The target is an arrestin-like N-terminal domain-containing protein from a Micrarchaeota archaeon.

Target sequence: MVFGIGEGSMDLQLDRTDVKSGGRITGKLKLNLNKPKEAKGLYVRLMGERRVTRRGKKRKETVYNYVQQLGGEKTYESGEYTFELKVPEKTEVEKKMGEGMAGAVVGVAKTLGVLEPVRYYVKANLDVPMSLDISKTVEIAVL

Starting nanobody, numbered sequentially like the target: QVQLVESGGGLVQPGRSLRLSCAASGYKVRLYKTAWYRQAPGKQRELVASISINGSTDYADSVKGRFTISRDNGKNTVYLQMNSLKPEDTAVYYCNVDDNDYWGQGTQVTVSS

A model of the two together, with the target as the first chain:
Amino acid sequence: MVFGIGEGSMDLQLDRTDVKSGGRITGKLKLNLNKPKEAKGLYVRLMGERRVTRRGKKRKETVYNYVQQLGGEKTYESGEYTFELKVPEKTEVEKKMGEGMAGAVVGVAKTLGVLEPVRYYVKANLDVPMSLDISKTVEIAVL
Amino acid sequence: QVQLVESGGGLVQPGRSLRLSCAASGYKVRLYKTAWYRQAPGKQRELVASISINGSTDYADSVKGRFTISRDNGKNTVYLQMNSLKPEDTAVYYCNVDDNDYWGQGTQVTVSS
């Protein structure tokens, strides 16, 4: 049995898709529902992920995850939600990678596959019980 | 993406219990919805139980009262306690996080006399 198909969608409209580290990402979440829907919560989050290669296998590692609850457990209708998410300060390693540093330490780490840049995403989801969430993800650049 | 390792399956007689584990790495289980699915031979994968970010749980009608999903944030693991097992519960059980497209190997549960 397939649940949730054709039940609704959401759209993320960020004011901009790039931001300086330590800054803020702002935008709107538009929820488009075919009919009112019970859900456990409505969330928006800023995620940072790093790809790590170990023994030839690629893995994703979450290095940042800030979740903002926009709504609790209730019946949701179509609507708009504004949000503001704090963007983390880059680590010293991330700062050096972004500056194009060719130092032996950074170069060796990249060659061995232990150091990958962090990719940042804004993701929103409506947590629908016993069904797939209604969700949307947008990649952003942290400068 | 996310690394999930299912374990705890086995061959058991009807009426017995098993506890399945979903050990996670690369994310914190407290920040995502996690769900258990099962797939019997020749059937489509079906949702069995879920635990939401807020800790709320939900179950398929076929397992209500017999199965319990829980989360241990300290061990970064989600569990499925399966009591009063029936032959109809025979399947490969999978855990899934955040409605991800990626599936692990699962853990086989066989309920047979």

All structures and binding outcomes here are computed predictions, not experimental measurements.

## Step 1: L31F/N54D

What does L31F/N54D do to the starting nanobody?

Prediction: The pair is expected to reduce affinity. Binder Leu31, in CDR1, hydrogen-bonds through its backbone to target Arg45 and rests against Asn65, while CDR2's Asn54 only grazes the target. The variant has no reliable pose, so the cause is unclear.

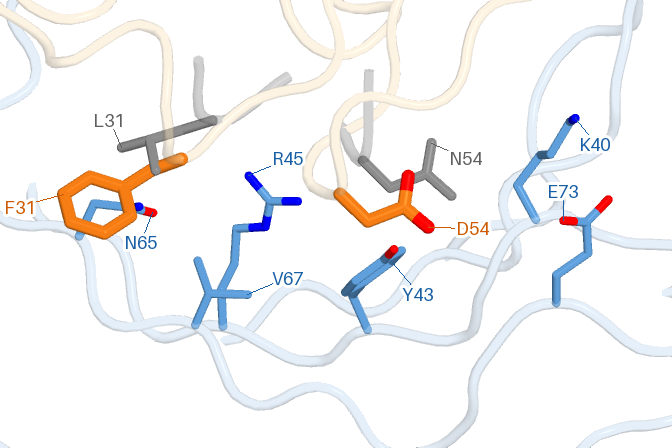
L31F/N54D near target Lys40, Tyr43, Arg45 and Asn65, with old side chains gray, new ones orange and target residues blue. Dashes in these pictures mark polar contacts in a single prediction; the discussion ignores those that don't recur across predictions.

## Step 2: S50F/D58Y

How do two aromatic rings, S50F/D58Y, fare in CDR2?

Prediction: The calculation disfavors them. Binder Ser50 skims target Met130, and Asp58 forms a salt bridge with target Lys40. Losing that charge may matter, but the new pose is too uncertain to tell.

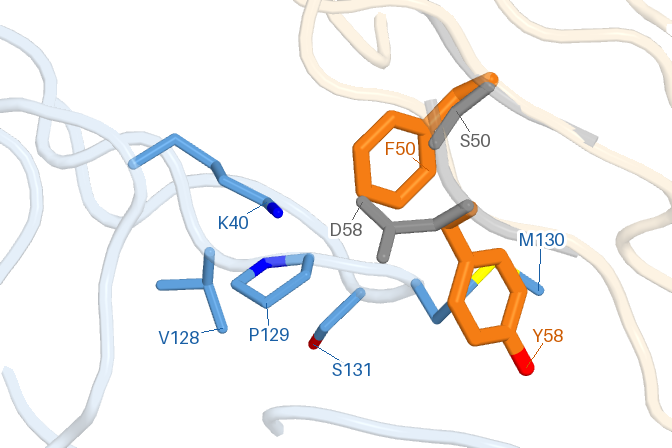
S50F/D58Y laid onto the earlier pose, near target Lys40 and Met130.

## Step 3: S56G

What if S56G removes a CDR2 side chain?

Prediction: Affinity is expected to fall. Glycine lacks the hydroxyl of binder Ser56, which hydrogen-bonds to target Lys40, though no dependable pose supports that explanation.

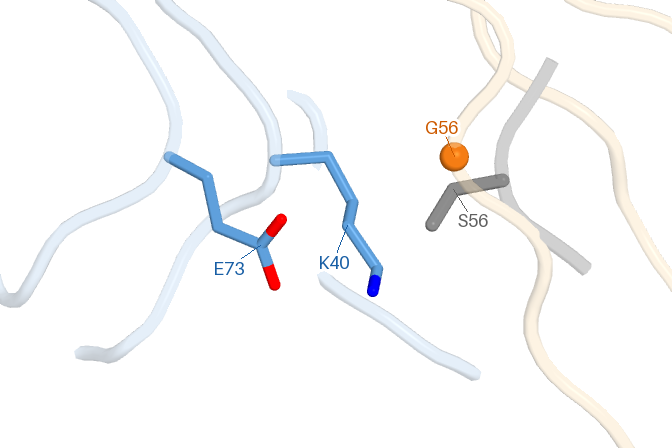
S56G near target Lys40 and Glu73.

## Step 4: S50N/Y59R

What comes of S50N/Y59R in CDR2?

Prediction: The pair is favored and becomes the incumbent. Binder Asn50 lies against target Met130 and hydrogen-bonds to its backbone, plausibly because an amide reaches farther than serine's hydroxyl. Arg59 is as peripheral as the tyrosine was. Neither mutation is tested alone.

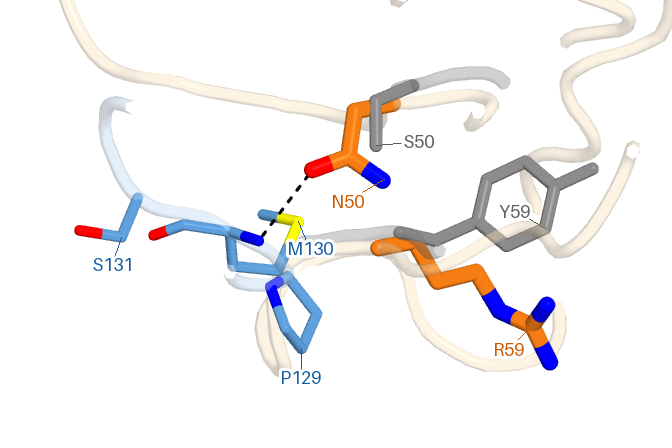
S50N/Y59R beside target Pro129, Met130 and Ser131.

## Step 5: S52H/S56D

How does CDR2 take S52H/S56D?

Prediction: This is expected to enhance affinity, and both mutations carry forward. Binder His52 keeps serine's hydrogen bond to target Asp127 and adds packing against it. Binder Asp56 forms a salt bridge with target Lys40, although it also nears the like-charged Glu73. These gains may offset the contacts that binder Lys33 and Asn50 lose.

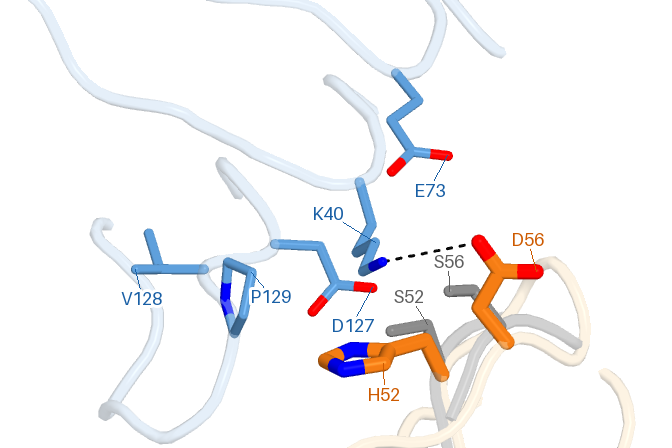
S52H/S56D among target Lys40, Glu73 and Asp127.

## Step 6: D98W

What happens with D98W in CDR3?

Prediction: The calculation strongly disfavors it. Binder Asp98 forms a salt bridge with target Lys123, despite sitting near Asp133. Tryptophan keeps a backbone hydrogen bond to Lys123 and leans on target Arg45, while binder Leu31 and Asp99 lose packing. Bulk seems a poor substitute for a small acid here.

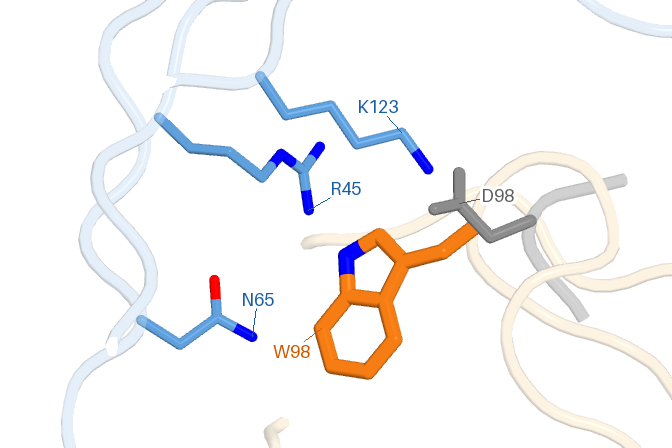
D98W near target Arg45, Asn65 and Lys123.

## Step 7: K33R

Does it matter which base CDR1 carries, as in K33R?

Prediction: Arginine is expected to reduce affinity. Binder Lys33 pairs with target Asp133 and bonds to the Ser131 backbone. Arginine does both and also reaches target Asp127 and the Val128 backbone, so the contacts do not explain the result.

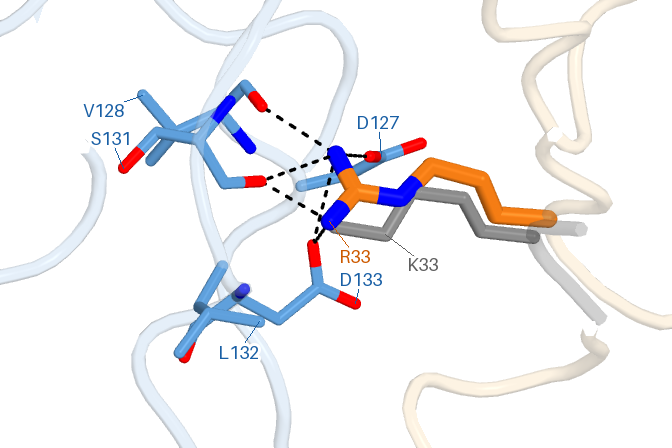
K33R among target Asp127, Val128, Ser131 and Asp133.

## Step 8: Y27T

What follows from Y27T in CDR1?

Prediction: Threonine is disfavored. Binder Tyr27 only brushes target Thr62, and threonine makes no lasting contact. Neighboring Gly26 also loses a hydrogen bond to Thr62, which may contribute.

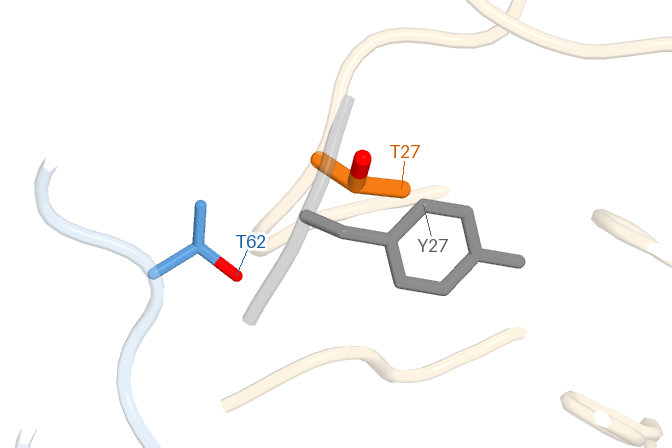
Y27T beside target Thr62.

## Step 9: Y27D/R59H

And how does Y27D/R59H compare with the incumbent?

Prediction: Expected affinity rises, making this the new incumbent. Binder Asp27 packs against target Thr62 and hydrogen-bonds to Asn65, polar partners that suit a carboxylate. His59 stays marginal, and binder Lys33 regains its bonds to target Asp127 and Val128. Gly26 loses the same bond as in step 8, so the new contacts may compensate, though the two mutations cannot be separated.

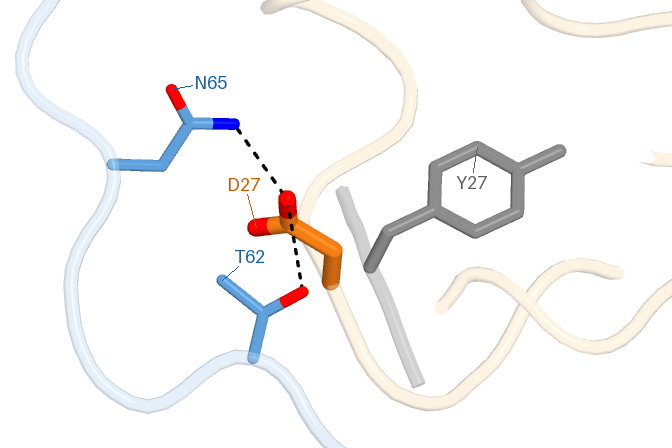
Y27D beside target Thr62 and Asn65.

## Step 10: D56G

What does D56G do in CDR2?

Prediction: Glycine is favored and is kept. Binder Asp56 gives up its salt bridge with target Lys40, but also its proximity to Glu73, and binder Asp58 takes over the bridge. Relief of repulsion may help. Glycine was disfavored in step 3, so its value appears to depend on what it replaces and what surrounds it.

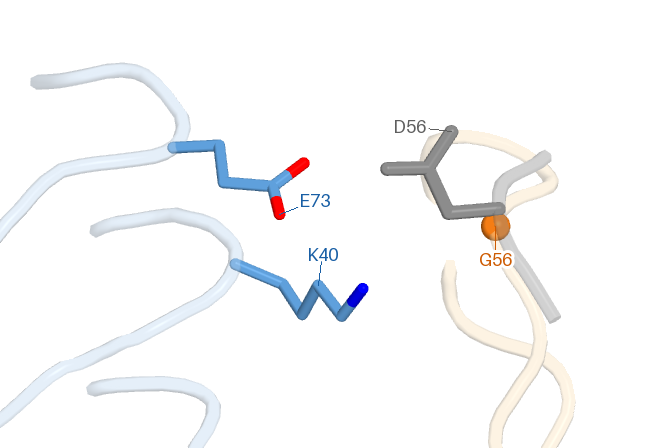
D56G near target Lys40 and Glu73.

## Step 11: N54I

What if N54I makes a CDR2 position hydrophobic?

Prediction: A large loss of affinity is expected. Binder Asn54 now hydrogen-bonds to the backbone of target Lys40, which isoleucine's side chain cannot do. Isoleucine settles against target Tyr43, the pose moves, and binder Gln1 and Asp27 lose their contacts. The amide probably helps position the nanobody.

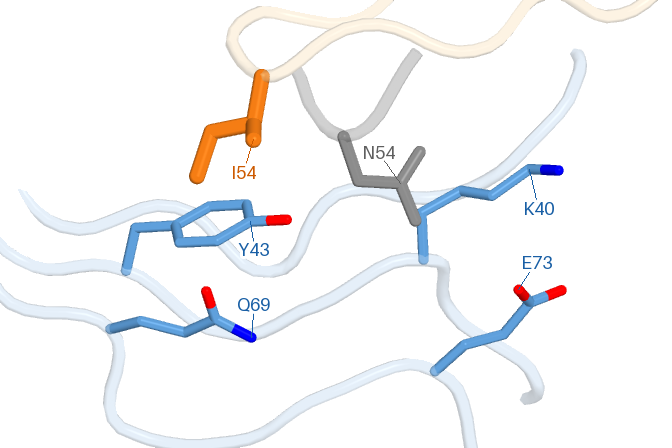
N54I near target Lys40, Tyr43, Gln69 and Glu73.

## Step 12: L31F/H52S

How does L31F/H52S fare across CDR1 and CDR2?

Prediction: It is heavily disfavored. Binder Phe31 retains leucine's contacts with target Arg45 and Asn65. Ser52 still touches target Lys40 but loses histidine's hold on Asp127 and Pro129. That suggests the histidine matters, without clearing the phenylalanine.

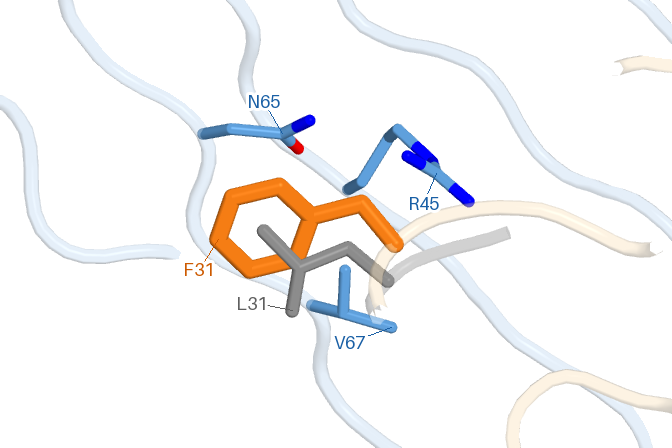
L31F near target Arg45, Asn65 and Val67.

## Step 13: T57I/D58E

What is the effect of T57I/D58E in CDR2?

Prediction: Affinity is expected to drop sharply. Binder position 57 goes from slight contact to none that persists. Glu58 packs along target Lys40, Pro129 and Met130 and bonds to the Met130 backbone, but lacks aspartate's salt bridge with Lys40. Binder Asn50 loses Met130, perhaps displaced by the longer acid, though isoleucine may also contribute.

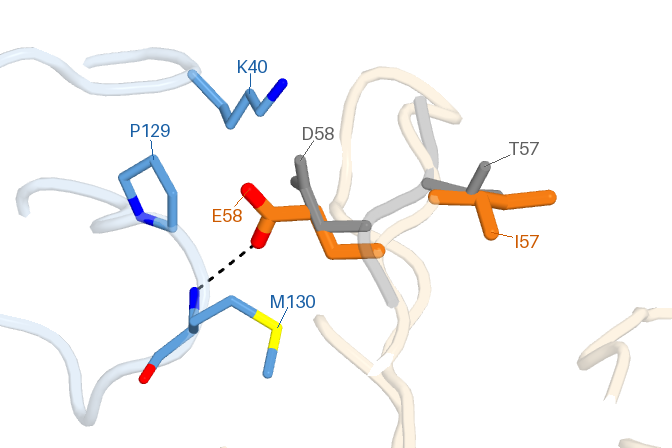
T57I/D58E near target Lys40, Pro129 and Met130.

## Step 14: L31H/D98S

Where does L31H/D98S, in CDR1 and CDR3, lead?

Prediction: The calculation places it far below the incumbent. Binder His31 keeps the backbone bond to target Arg45 but moves its packing from Asn65 to Val67. Ser98 loses aspartate's packing on target Leu132 and its bond to the Asp133 backbone. Removing a like charge beside Asp133 is apparently not enough to offset the other changes.

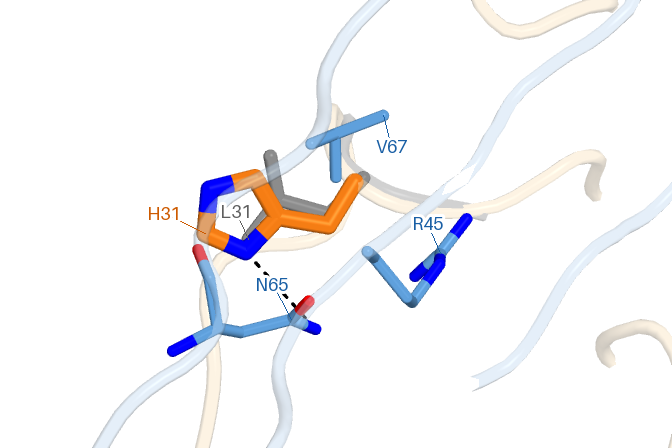
L31H near target Arg45, Asn65 and Val67.

## Step 15: D58G/D98Y

What if D58G/D98Y replaces two acids?

Prediction: Much weaker binding is expected. The binder gives up the aspartates that engage target Lys40 and Met130 on one side, and Leu132 and Asp133 on the other. With no trustworthy pose, the blame cannot be divided.

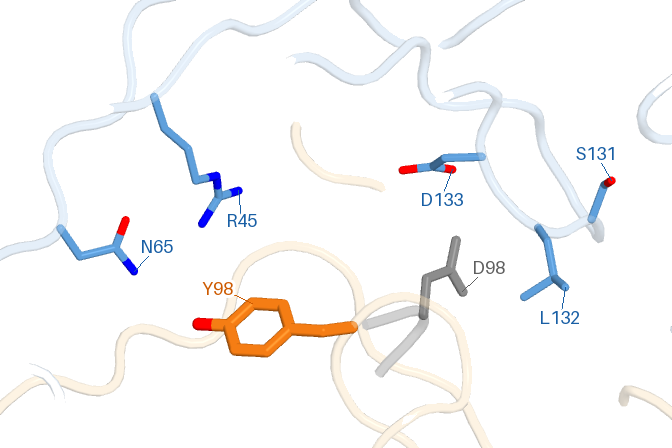
D98Y laid onto the earlier pose, near target Arg45, Leu132 and Asp133.

## Step 16: L31W/Y32S

How does CDR1 respond to L31W/Y32S?

Prediction: The pair is strongly disfavored. Binder Trp31 rests on target Val67, without leucine's contacts to Arg45 and Asn65, and Ser32 loses tyrosine's hydrogen bond to Asn65. Binder Gln1 and Asp27 let go too, suggesting that this whole edge of the interface loosens.

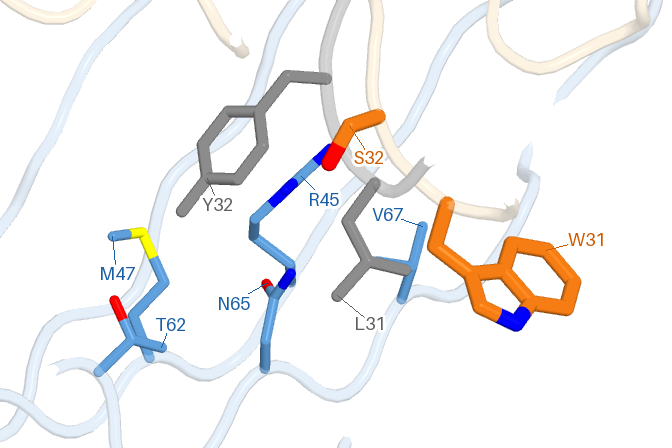
L31W/Y32S near target Arg45, Thr62, Asn65 and Val67.

## Step 17: G26N

What does G26N change in CDR1?

Prediction: Expected affinity is essentially unchanged, and the incumbent stays. Binder Gly26 only grazes target Thr62, and asparagine merely adds a light touch on Lys60.

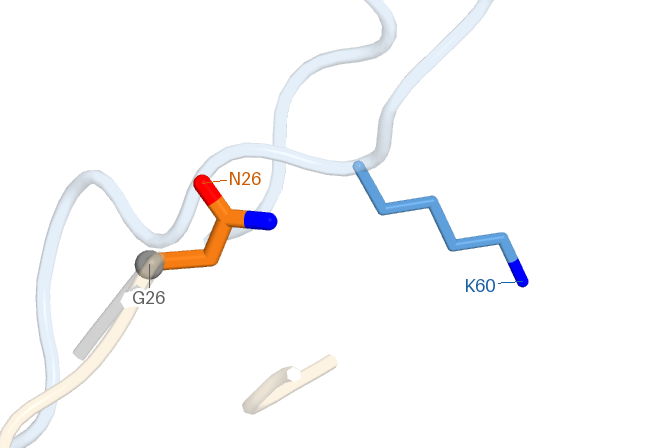
G26N beside target Lys60.

## Step 18: D58Y

What does D58Y do by itself in CDR2?

Prediction: It is expected to reduce affinity greatly. Tyrosine still packs against target Met130, but the salt bridge to Lys40 disappears and binder Asn50 loses its hold on Met130. Together with the other variants here, this suggests a need for a short acid.

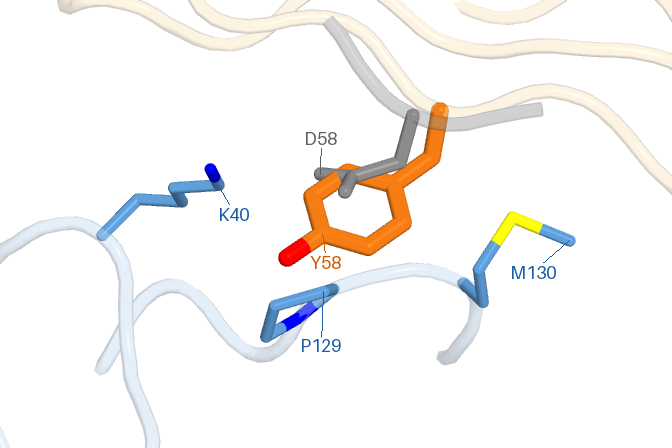
D58Y near target Lys40, Pro129 and Met130.

## What the target favors

The best design comes from step 10 and carries Y27D/S50N/S52H/S56G/Y59H. It has a confidently modelled interface and is predicted to bind far better than the start.

Final sequence: QVQLVESGGGLVQPGRSLRLSCAASGDKVRLYKTAWYRQAPGKQRELVANIHINGGTDHADSVKGRFTISRDNGKNTVYLQMNSLKPEDTAVYYCNVDDNDYWGQGTQVTVSS

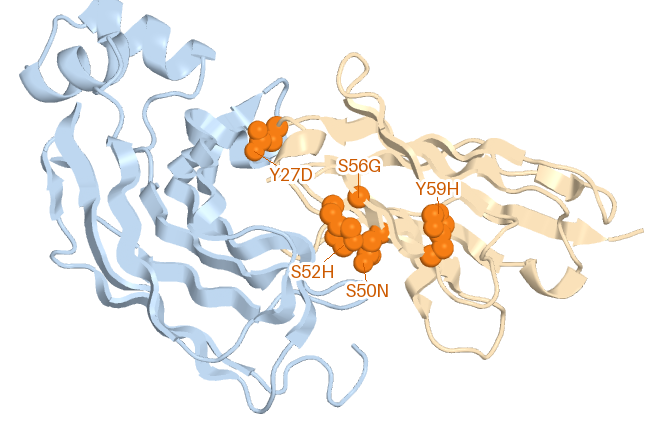
The final complex, with the target pale blue, the binder pale orange and side chains that differ from the start as orange spheres.

At the target's Asp127 to Asp133 stretch, the predictions favor binder Lys33, rather than arginine, to pair with both acids. They also favor His52 against Asp127 and Pro129, and Asn50 at Met130, though both arrived with other mutations. In CDR3, binder Asp98 bonds to the target's Asp133 backbone, while Asp99 pairs with Lys123.

Around target Lys40, the favored arrangement is a short acid at binder position 58, an amide at 54 to meet the backbone and, in this setting, glycine at 56. Along the target's strands, it is Asp27 and Tyr32 as hydrogen-bond partners for Asn65, with Leu31 packed alongside and bonded to Arg45.

The predictions argue against bulky rings at binder positions 58 and 98 and isoleucine at 54. Every ring tried at 31 is also disfavored, though always alongside another mutation. Overall, they favor compact, well-placed polar side chains over added hydrophobic bulk.